A phenylalanine in a loop, just ahead of a beta strand, was the most distinctive residue at this site on a YacL family protein from Bacterioplanoides. Around it lay a mix of greasy and charged side chains, and against them sat a 68-residue minibinder. All the structures and outcomes here came from a model's predictions, and none was measured in an experiment.

The target sequence, possibly one domain of the protein: MEYQFYQGARGPVAELSMEQAAIGRWLSDEIGADTDRVNGLLHNIAEIRDGIFLELDVDGKEFRLTLNKDEVEIKANSLVNNLDADSAEQMDAEGLSFYDSEEVAGCGLDDFEALLIAWLEYCS

The starting binder: NSLDIRPRYDRDGKLKEIDIDYEPGSPAQRARWLAILERILERYRAQGDTLSPEDLATLERVRDELRQ

Modelled complex:
């Protein structure tokens, strides 16, 4: 996972590769420099690794974060809130999940933890 | 048996919802699971947070079943 941090007009910005743009947007726009939130997420990661939680979700302004012991997914609320069974069934029937990397992104749990630690250090 | 706990947090990091999938079985895990549920209940009561009375009652029901 490759990323760069810089100061933008509205605060710190995390810029990730094109494939993981949703993670960068979520970290920049929804977490920002809130180090208490970052530490809370690091604690949640520890709880998943310890087997206390199987999986967890975090609501956001534009995105929903899902974590389990293997992977992390960040997904736009428009895709999550689109619970129309016909729409979901149509996508599955085509055998194709076609998502924009600005709307859905994922990574391994270890990579996500490393990103959060780096962000915490940058914002502290 | 299994105890699967899936919390959902709001954008401020407070617990909004908790889904528990509990299937009783081997007593060997009961003490560990009871300790986990007691810790979860203690934390959320101390926070005075947004968890619904229904979800809290579900946590307490499963804890009480494990105490048997």
């Amino acid at each position: 996972m490759e990323y760069q941090f810089y100061q933008g007009a509205r605060g710190p910005v995390a810029e990730l590769s094109m494939e993981q743009a949703a993670i960068g947007r979520w970290l920049s726009d929804e977490i920002g420099a809130d180090t208490d939130r970052v530490n809370g997420l690091l604690h949640n990661i520890a709880e998943i690794r310890d087997g206390i939680f199987l999986e967890l979700d975090v609501d956001g302004k534009e995105f929903r974060l899902t974590l389990n012991k293997d992977e992390v997914e960040i997904k736009a609320n428009s895709l999550v809130n689109n619970l129309d069974a016909d729409s979901a069934e149509q996508m599955d029937a085509e055998g194709l999940s076609f998502y924009d990397s600005e709307e859905v992104a994922g990574c391994g749990l270890d990579d996500f933890e490393a990103l959060l630690i780096a962000w915490l250090e940058y914002c502290s | 048996n299994s105890l699967d706990i899936r919390p959902r947090y709001d954008r401020d990091g407070k617990l909004k919802e908790i889904d528990i999938d509990y299937e009783p079985g081997s007593p060997a895990q009961r003490a560990r699971w009871l300790a986990i549920l007691e810790r979860i209940l203690e934390r959320y009561r101390a926070q005075g947070d947004t968890l619904s009375p229904e979800d809290l009652a579900t946590l307490e029901r499963v804890r009480d079943e494990l105490r048997q």

That phenylalanine was the target's F53, and the binder's I5, P7 and I40 packed against it. The binder's first strand paired with the target's backbone from L54 to D59, while its first helix reached the target's E47, D50 and I52. In each round, a script made one or two mutations in the best design so far, the parent sequence.

Round one made D55A, in the binder's second helix. Per the model, it probably boosted affinity, and it became part of the parent sequence. Neither side chain had a steady contact with the target, and the binder's R32 actually lost its hydrogen bond to the backbone of the target's D50. Alanine favors helices more than aspartate does, so a steadier helix is one possibility, but the contacts did not explain the gain.

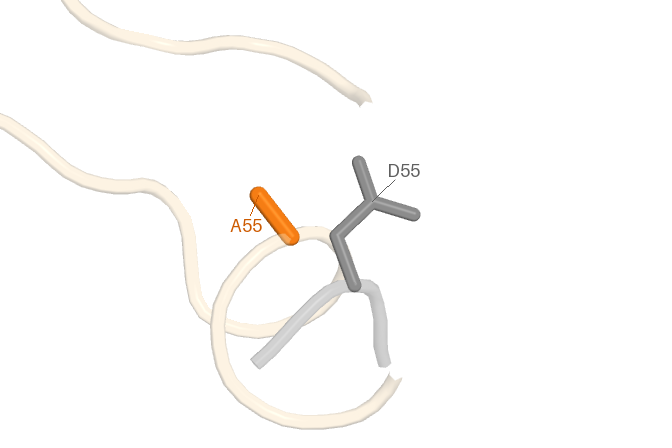
D55A, with the old binder laid onto the new pose, the old side chain gray and the new one orange; target residues, blue in these close-ups, are too distant to appear. The close-ups each come from a single predicted structure, whose polar contacts are dashed; only those that persist from model to model count as bonds in the text.

Round two tried P7A, in the first strand. The variant was predicted to bind far more weakly than the parent sequence and was dropped. Proline had packed against the target's F53 and L56, whereas alanine reached only F53. Alanine has the backbone NH that proline lacks, and it added a hydrogen bond to the backbone of the target's E55. Elsewhere, though, the binder's R6 came away from E55 and its R11 from the target's K61. In this setting, the extra strand pairing apparently did not make up for the lost packing.

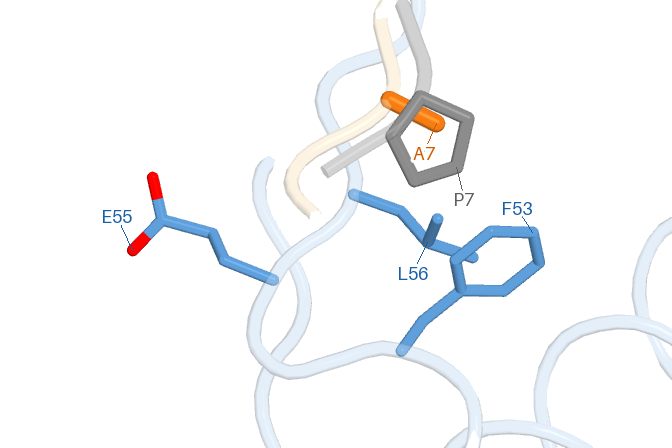
P7A beside the target's F53, E55 and L56.

Round three combined R6G and Y9H, both in the first strand. The prediction was that they may render the binder far less potent, and the model could no longer place it with confidence. In the parent sequence, R6 formed a salt bridge with the target's E55, while Y9 hydrogen-bonded to the target's N44 and lay against L56 and V58. Glycine tends to loosen a strand and histidine offers less greasy surface than tyrosine, so either could have contributed. Neither was kept.

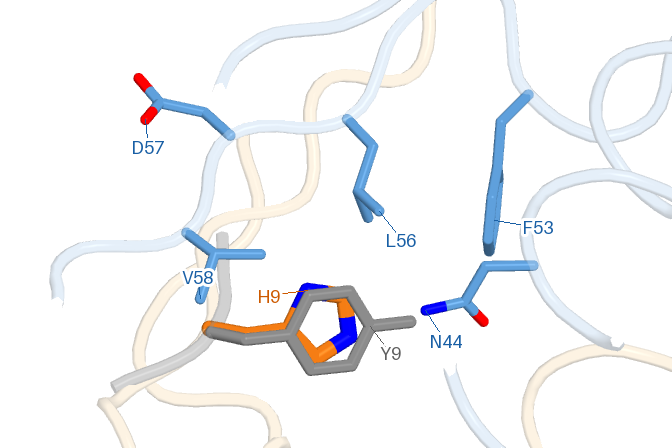
Y9H among the target's N44, F53, L56, D57 and V58.

Round four paired P7A with Y9L. This variant was predicted to associate with the target more readily, and it became the new parent sequence. Alanine again traded packing on the target's L56 for a backbone bond to E55. Leucine gave up tyrosine's contacts with the target's N44 and L56 but kept V58 and the backbone bonds to D57 and D59. Meanwhile, the binder's I36 and R39 settled against the target's I52, and R39 formed a salt bridge with the target's D50.

Since P7A alone had fared so badly, Y9L made the difference in that background, perhaps by letting the helix seat differently. Y9L was never tried alone, so whether the alanine helped remained open.

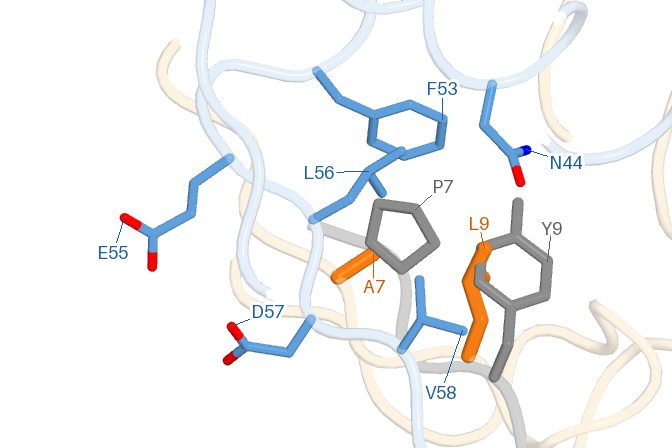
Y9L and P7A, with the target's N44, F53, E55, L56, D57 and V58.

Round five brought R11E, in the loop after the first strand, and K16L, in the second strand. Basically, they pushed predicted binding nowhere, and the parent sequence stayed. Glutamate kept arginine's backbone hydrogen bond to the target's R37 and its packing on K61, though it left G60 and approached the like-charged E30. Leucine only grazed the target's D59, where lysine had made a salt bridge, which suggests that this bridge was dispensable.

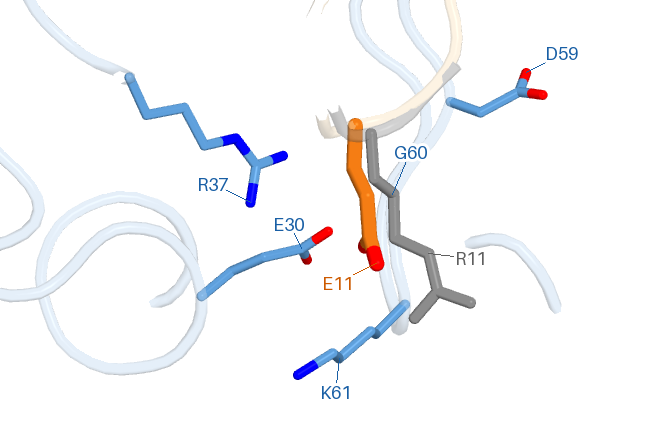
R11E near the target's E30, R37, D59, G60 and K61.

Round six made D10G, at the end of the first strand, and Y44W, in the first helix. According to the model, the pair probably lowered affinity sharply, and it was discarded. Position 10 only brushed the target before and after. The binder's Y44, however, had hydrogen-bonded to the target's N44 and E47 and packed on E47 and F53. Tryptophan, bulkier and without the hydroxyl, held none of these contacts, and the binder's R39 lost its salt bridge too. That makes Y44W the likelier cause, although a flexible glycine may have added to it.

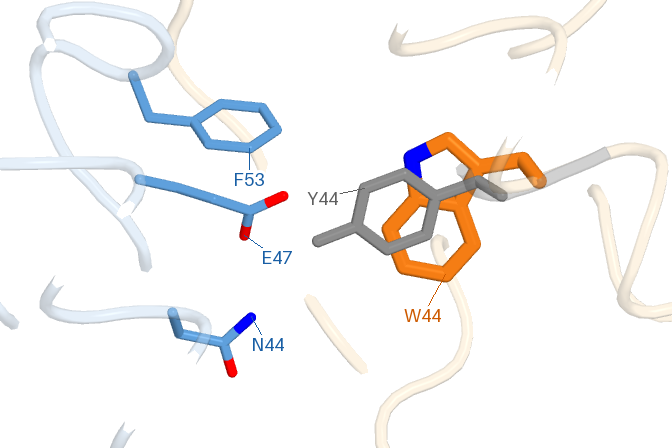
Y44W with the target's N44, E47 and F53.

Round seven tried the loop mutation D12N. Set against the parent sequence, it was predicted to bind about the same and was not kept. Both side chains only skimmed the target's R37, so the aspartate's charge seemed to contribute little.

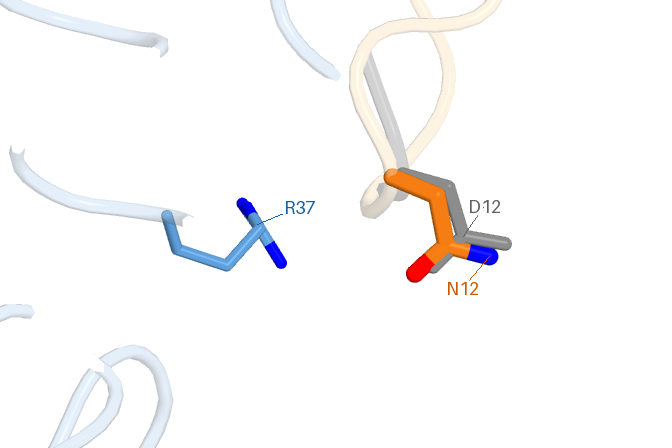
D12N next to the target's R37.

Round eight joined R11E with K14R, in the second strand. The model suggested a binder about equally potent, and the parent sequence stood. Glutamate again held the backbone bond to the target's R37, and it added a hydrogen bond to the backbone of K61. Position 14 had no steady contact either way, and the binder's K16 lost its salt bridge at no evident cost.

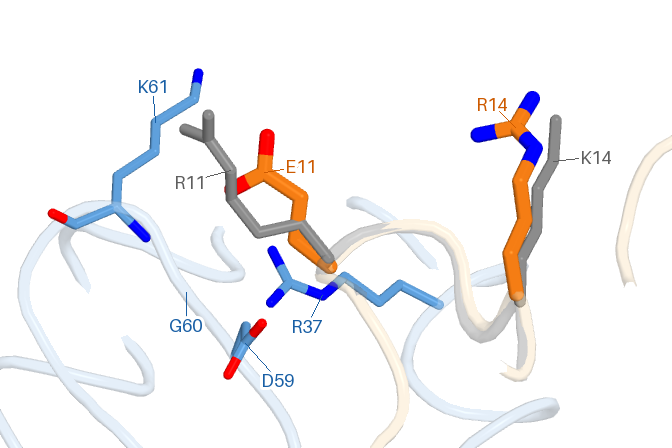
R11E and K14R, with the target's R37, D59, G60 and K61.

Round nine made T58E, in the second helix. The variant was expected to associate about as readily as the parent sequence and was set aside. Neither threonine nor glutamate engaged the target, so the new charge had no partner there.

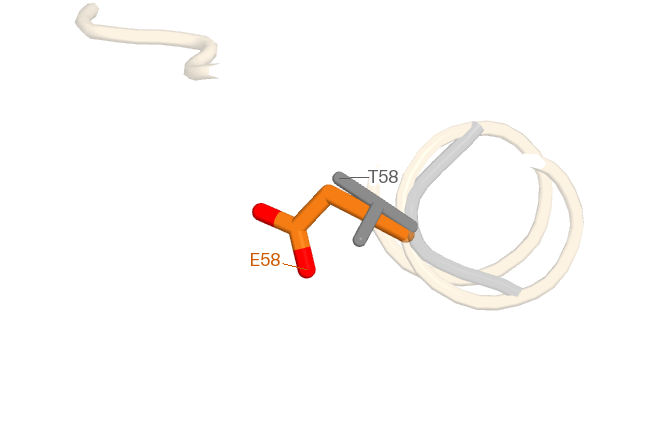
T58E, with no target residue near enough to draw.

Round ten combined R11E with A46G, in the first helix. In effect, they left predicted binding where it was, and neither was carried forward. Glutamate bonded to the target's R37 and the backbone of K61 but lost arginine's packing on G60 and K61. Position 46 made no lasting contact as either residue. Elsewhere, the binder's L9 picked up the target's L56 while its K16 let go of D59.

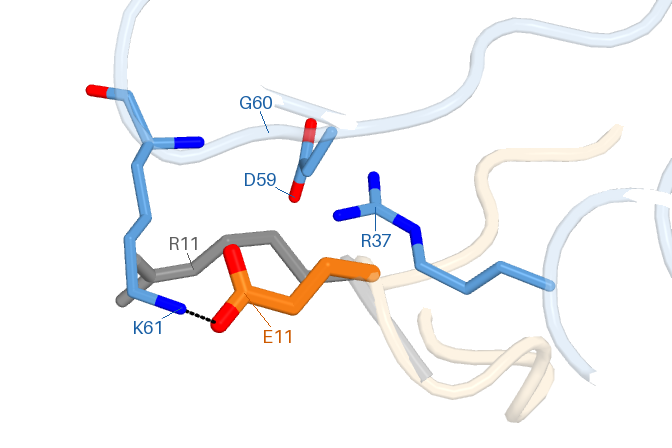
R11E alongside the target's R37, D59, G60 and K61.

Round eleven put R11E with L15I, in the second strand. Per the model, they probably did not alter affinity, so the parent sequence remained. Isoleucine, like leucine, only brushed the target's F53. Glutamate packed on the target's G60 and bonded to the backbone of K61. Its own backbone bond to R37 had survived every charge reversal, as one might expect of a bond that does not use the binder's side chain.

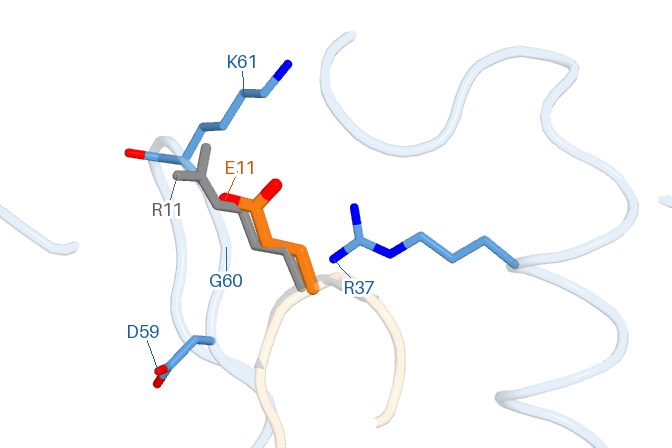
R11E, shown with the target's R37, D59, G60 and K61.

Round twelve tried G13D, at the start of the second strand, with I36V, in the first helix. The variant was predicted to bind more weakly and was dropped. Valine still packed on the target's I52, while aspartate lost glycine's faint touch on R37. The binder's R11 also lost its bond to R37, and its Y44 lost a hydrogen bond to the target's N44 and packing on E47. Replacing glycine may have strained the turn, or the shorter valine may have shifted the helix; the round could not separate the two.

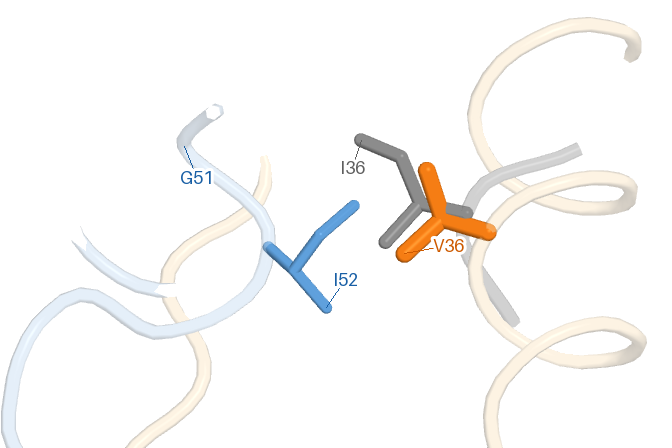
I36V by the target's G51 and I52.

Round thirteen made A7Q and R39N. In the model's view they left the binder far less potent, and both were rejected. Glutamine kept alanine's packing on the target's F53 and its backbone bonds. Asparagine, short and neutral, reached neither the target's D50 nor I52, both of which arginine had held. The binder's I36 and I40 also left I52, and its Y44 lost the bond to the target's N44, although the strand gained some packing on L54 and L56. The helix seemed to have lifted away, through the missing arginine, crowding by glutamine, or both.

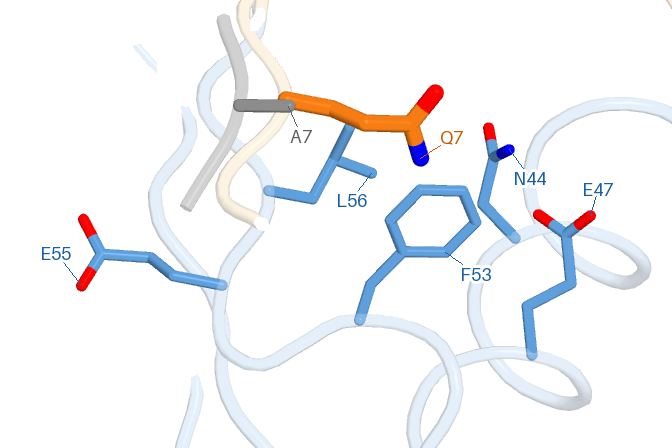
A7Q amid the target's N44, E47, F53, E55 and L56.

Round fourteen tried P24A, in a binder loop. The variant was predicted to associate as readily as the parent sequence, or nearly so, and was not adopted. Neither residue made steady contact with the target, and the proline's rigidity did not appear to be needed.

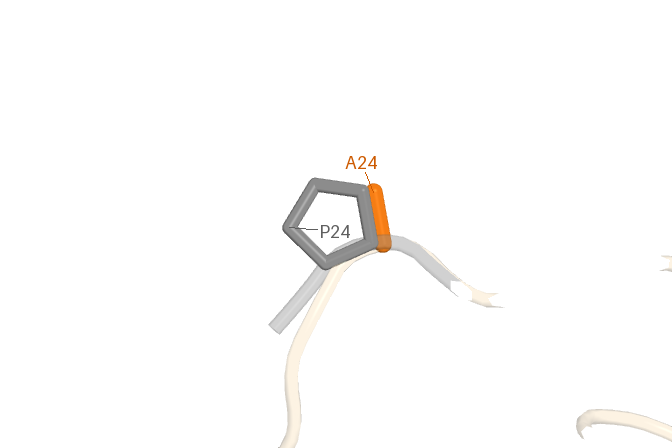
P24A, with no target residue in drawing range.

Round fifteen made S26T, in the same loop. It essentially moved predicted binding neither up nor down, and the parent sequence held. Both side chains stayed clear of the interface, and the salt bridge from the binder's K16 again vanished without apparent effect.

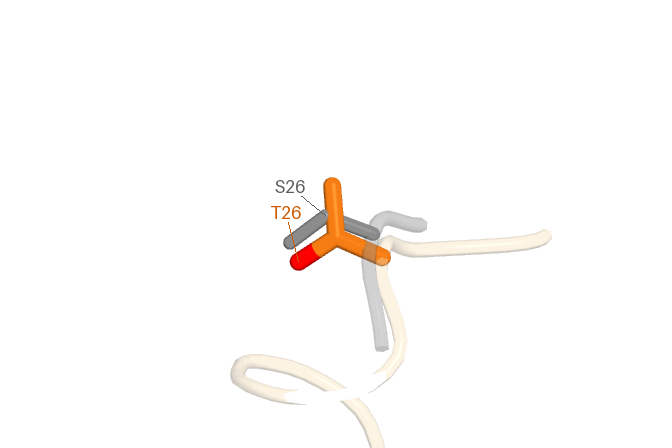
S26T, with no target residue close enough to show.

Round sixteen made L9K. By the model's account, it probably lowered affinity, and leucine stayed. Lysine kept the strand pairing, hydrogen-bonded to the target's N44 and packed on L56, but it gave up V58. The binder's R11 lost its bond to the target's R37, and its Y44 stopped packing on E47. A charged tip probably suited this greasy spot poorly, and, as with tyrosine, reaching N44 brought no net advantage over leucine.

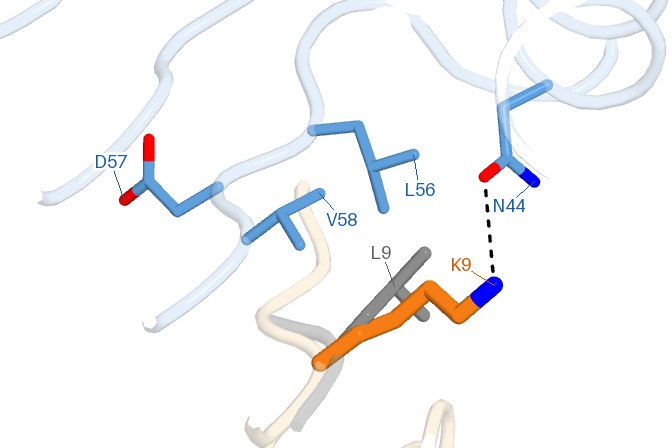
L9K facing the target's N44, L56, D57 and V58.

Round seventeen combined A7V and L9V. Compared with the parent sequence, the variant was predicted to bind more weakly, and it was not kept. Both valines retained the old contacts and added packing on the target's L56, and the binder's D10 gained a backbone bond to the target's R37. Yet the binder's I36 lost the target's I52, and its K16 lost D59. The branched side chains may have improved the strand's packing at the helix's expense, though neither was tested alone.

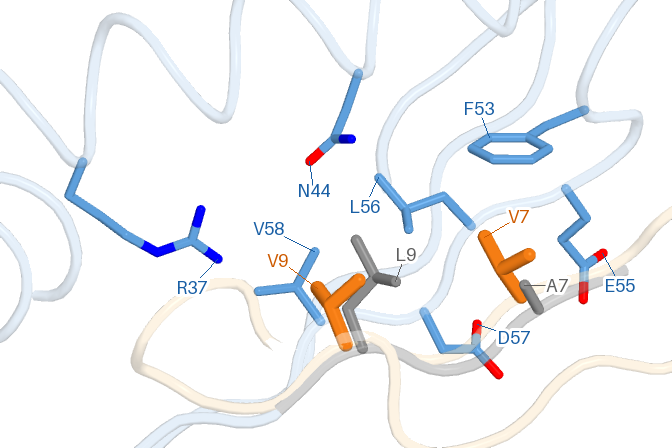
L9V and A7V, with the target's R37, N44, F53, E55, L56, D57 and V58.

The best design overall was the one from round four, carrying D55A, P7A and Y9L. It was predicted to bind far better than the starting binder, with a confidently modelled interface.

The final sequence: NSLDIRARLDRDGKLKEIDIDYEPGSPAQRARWLAILERILERYRAQGDTLSPEALATLERVRDELRQ

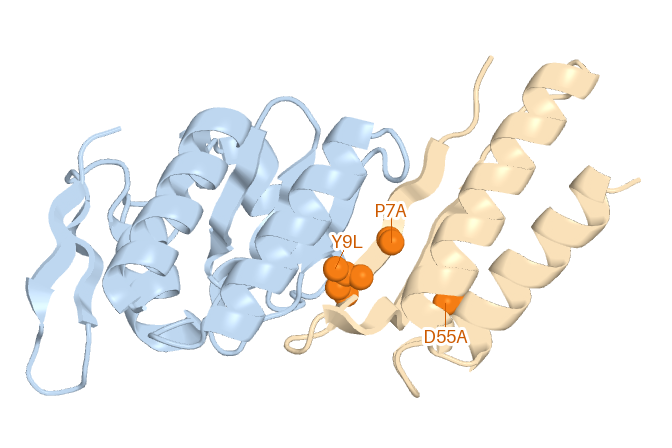
The final complex, with the target pale blue, the binder pale orange and the side chains that differ from the start as orange spheres.

For this target, the predictions favored a strand and a helix seated together around F53. The binder's strand, from positions 5 to 9, paired with the target's backbone from L54 to D59, with isoleucine at 5 against F53 and arginines at 6 and 8 beside the acidic E55 and D59. Positions 7 and 9 were best chosen together, and alanine with leucine did best. On the helix, the favored design had isoleucines at 36 and 40 against the target's I52, a long, positive arginine at 39 reaching D50, and a tyrosine at 44 that could both pack on F53 and hydrogen-bond to the target's N44 and E47. Alanine was preferred to aspartate at binder position 55, away from the interface.

The predictions argued against lysine at binder position 9, and against alanine at 7 while tyrosine remained at 9. With less certainty, since these came in pairs, they also disfavored glycine in the first strand, histidine at 9, valines at 7 and 9, glutamine at 7, aspartate at 13, shorter side chains at 36 or 39, and tryptophan at 44. The charges at binder positions 11, 12 and 16 appeared to matter little.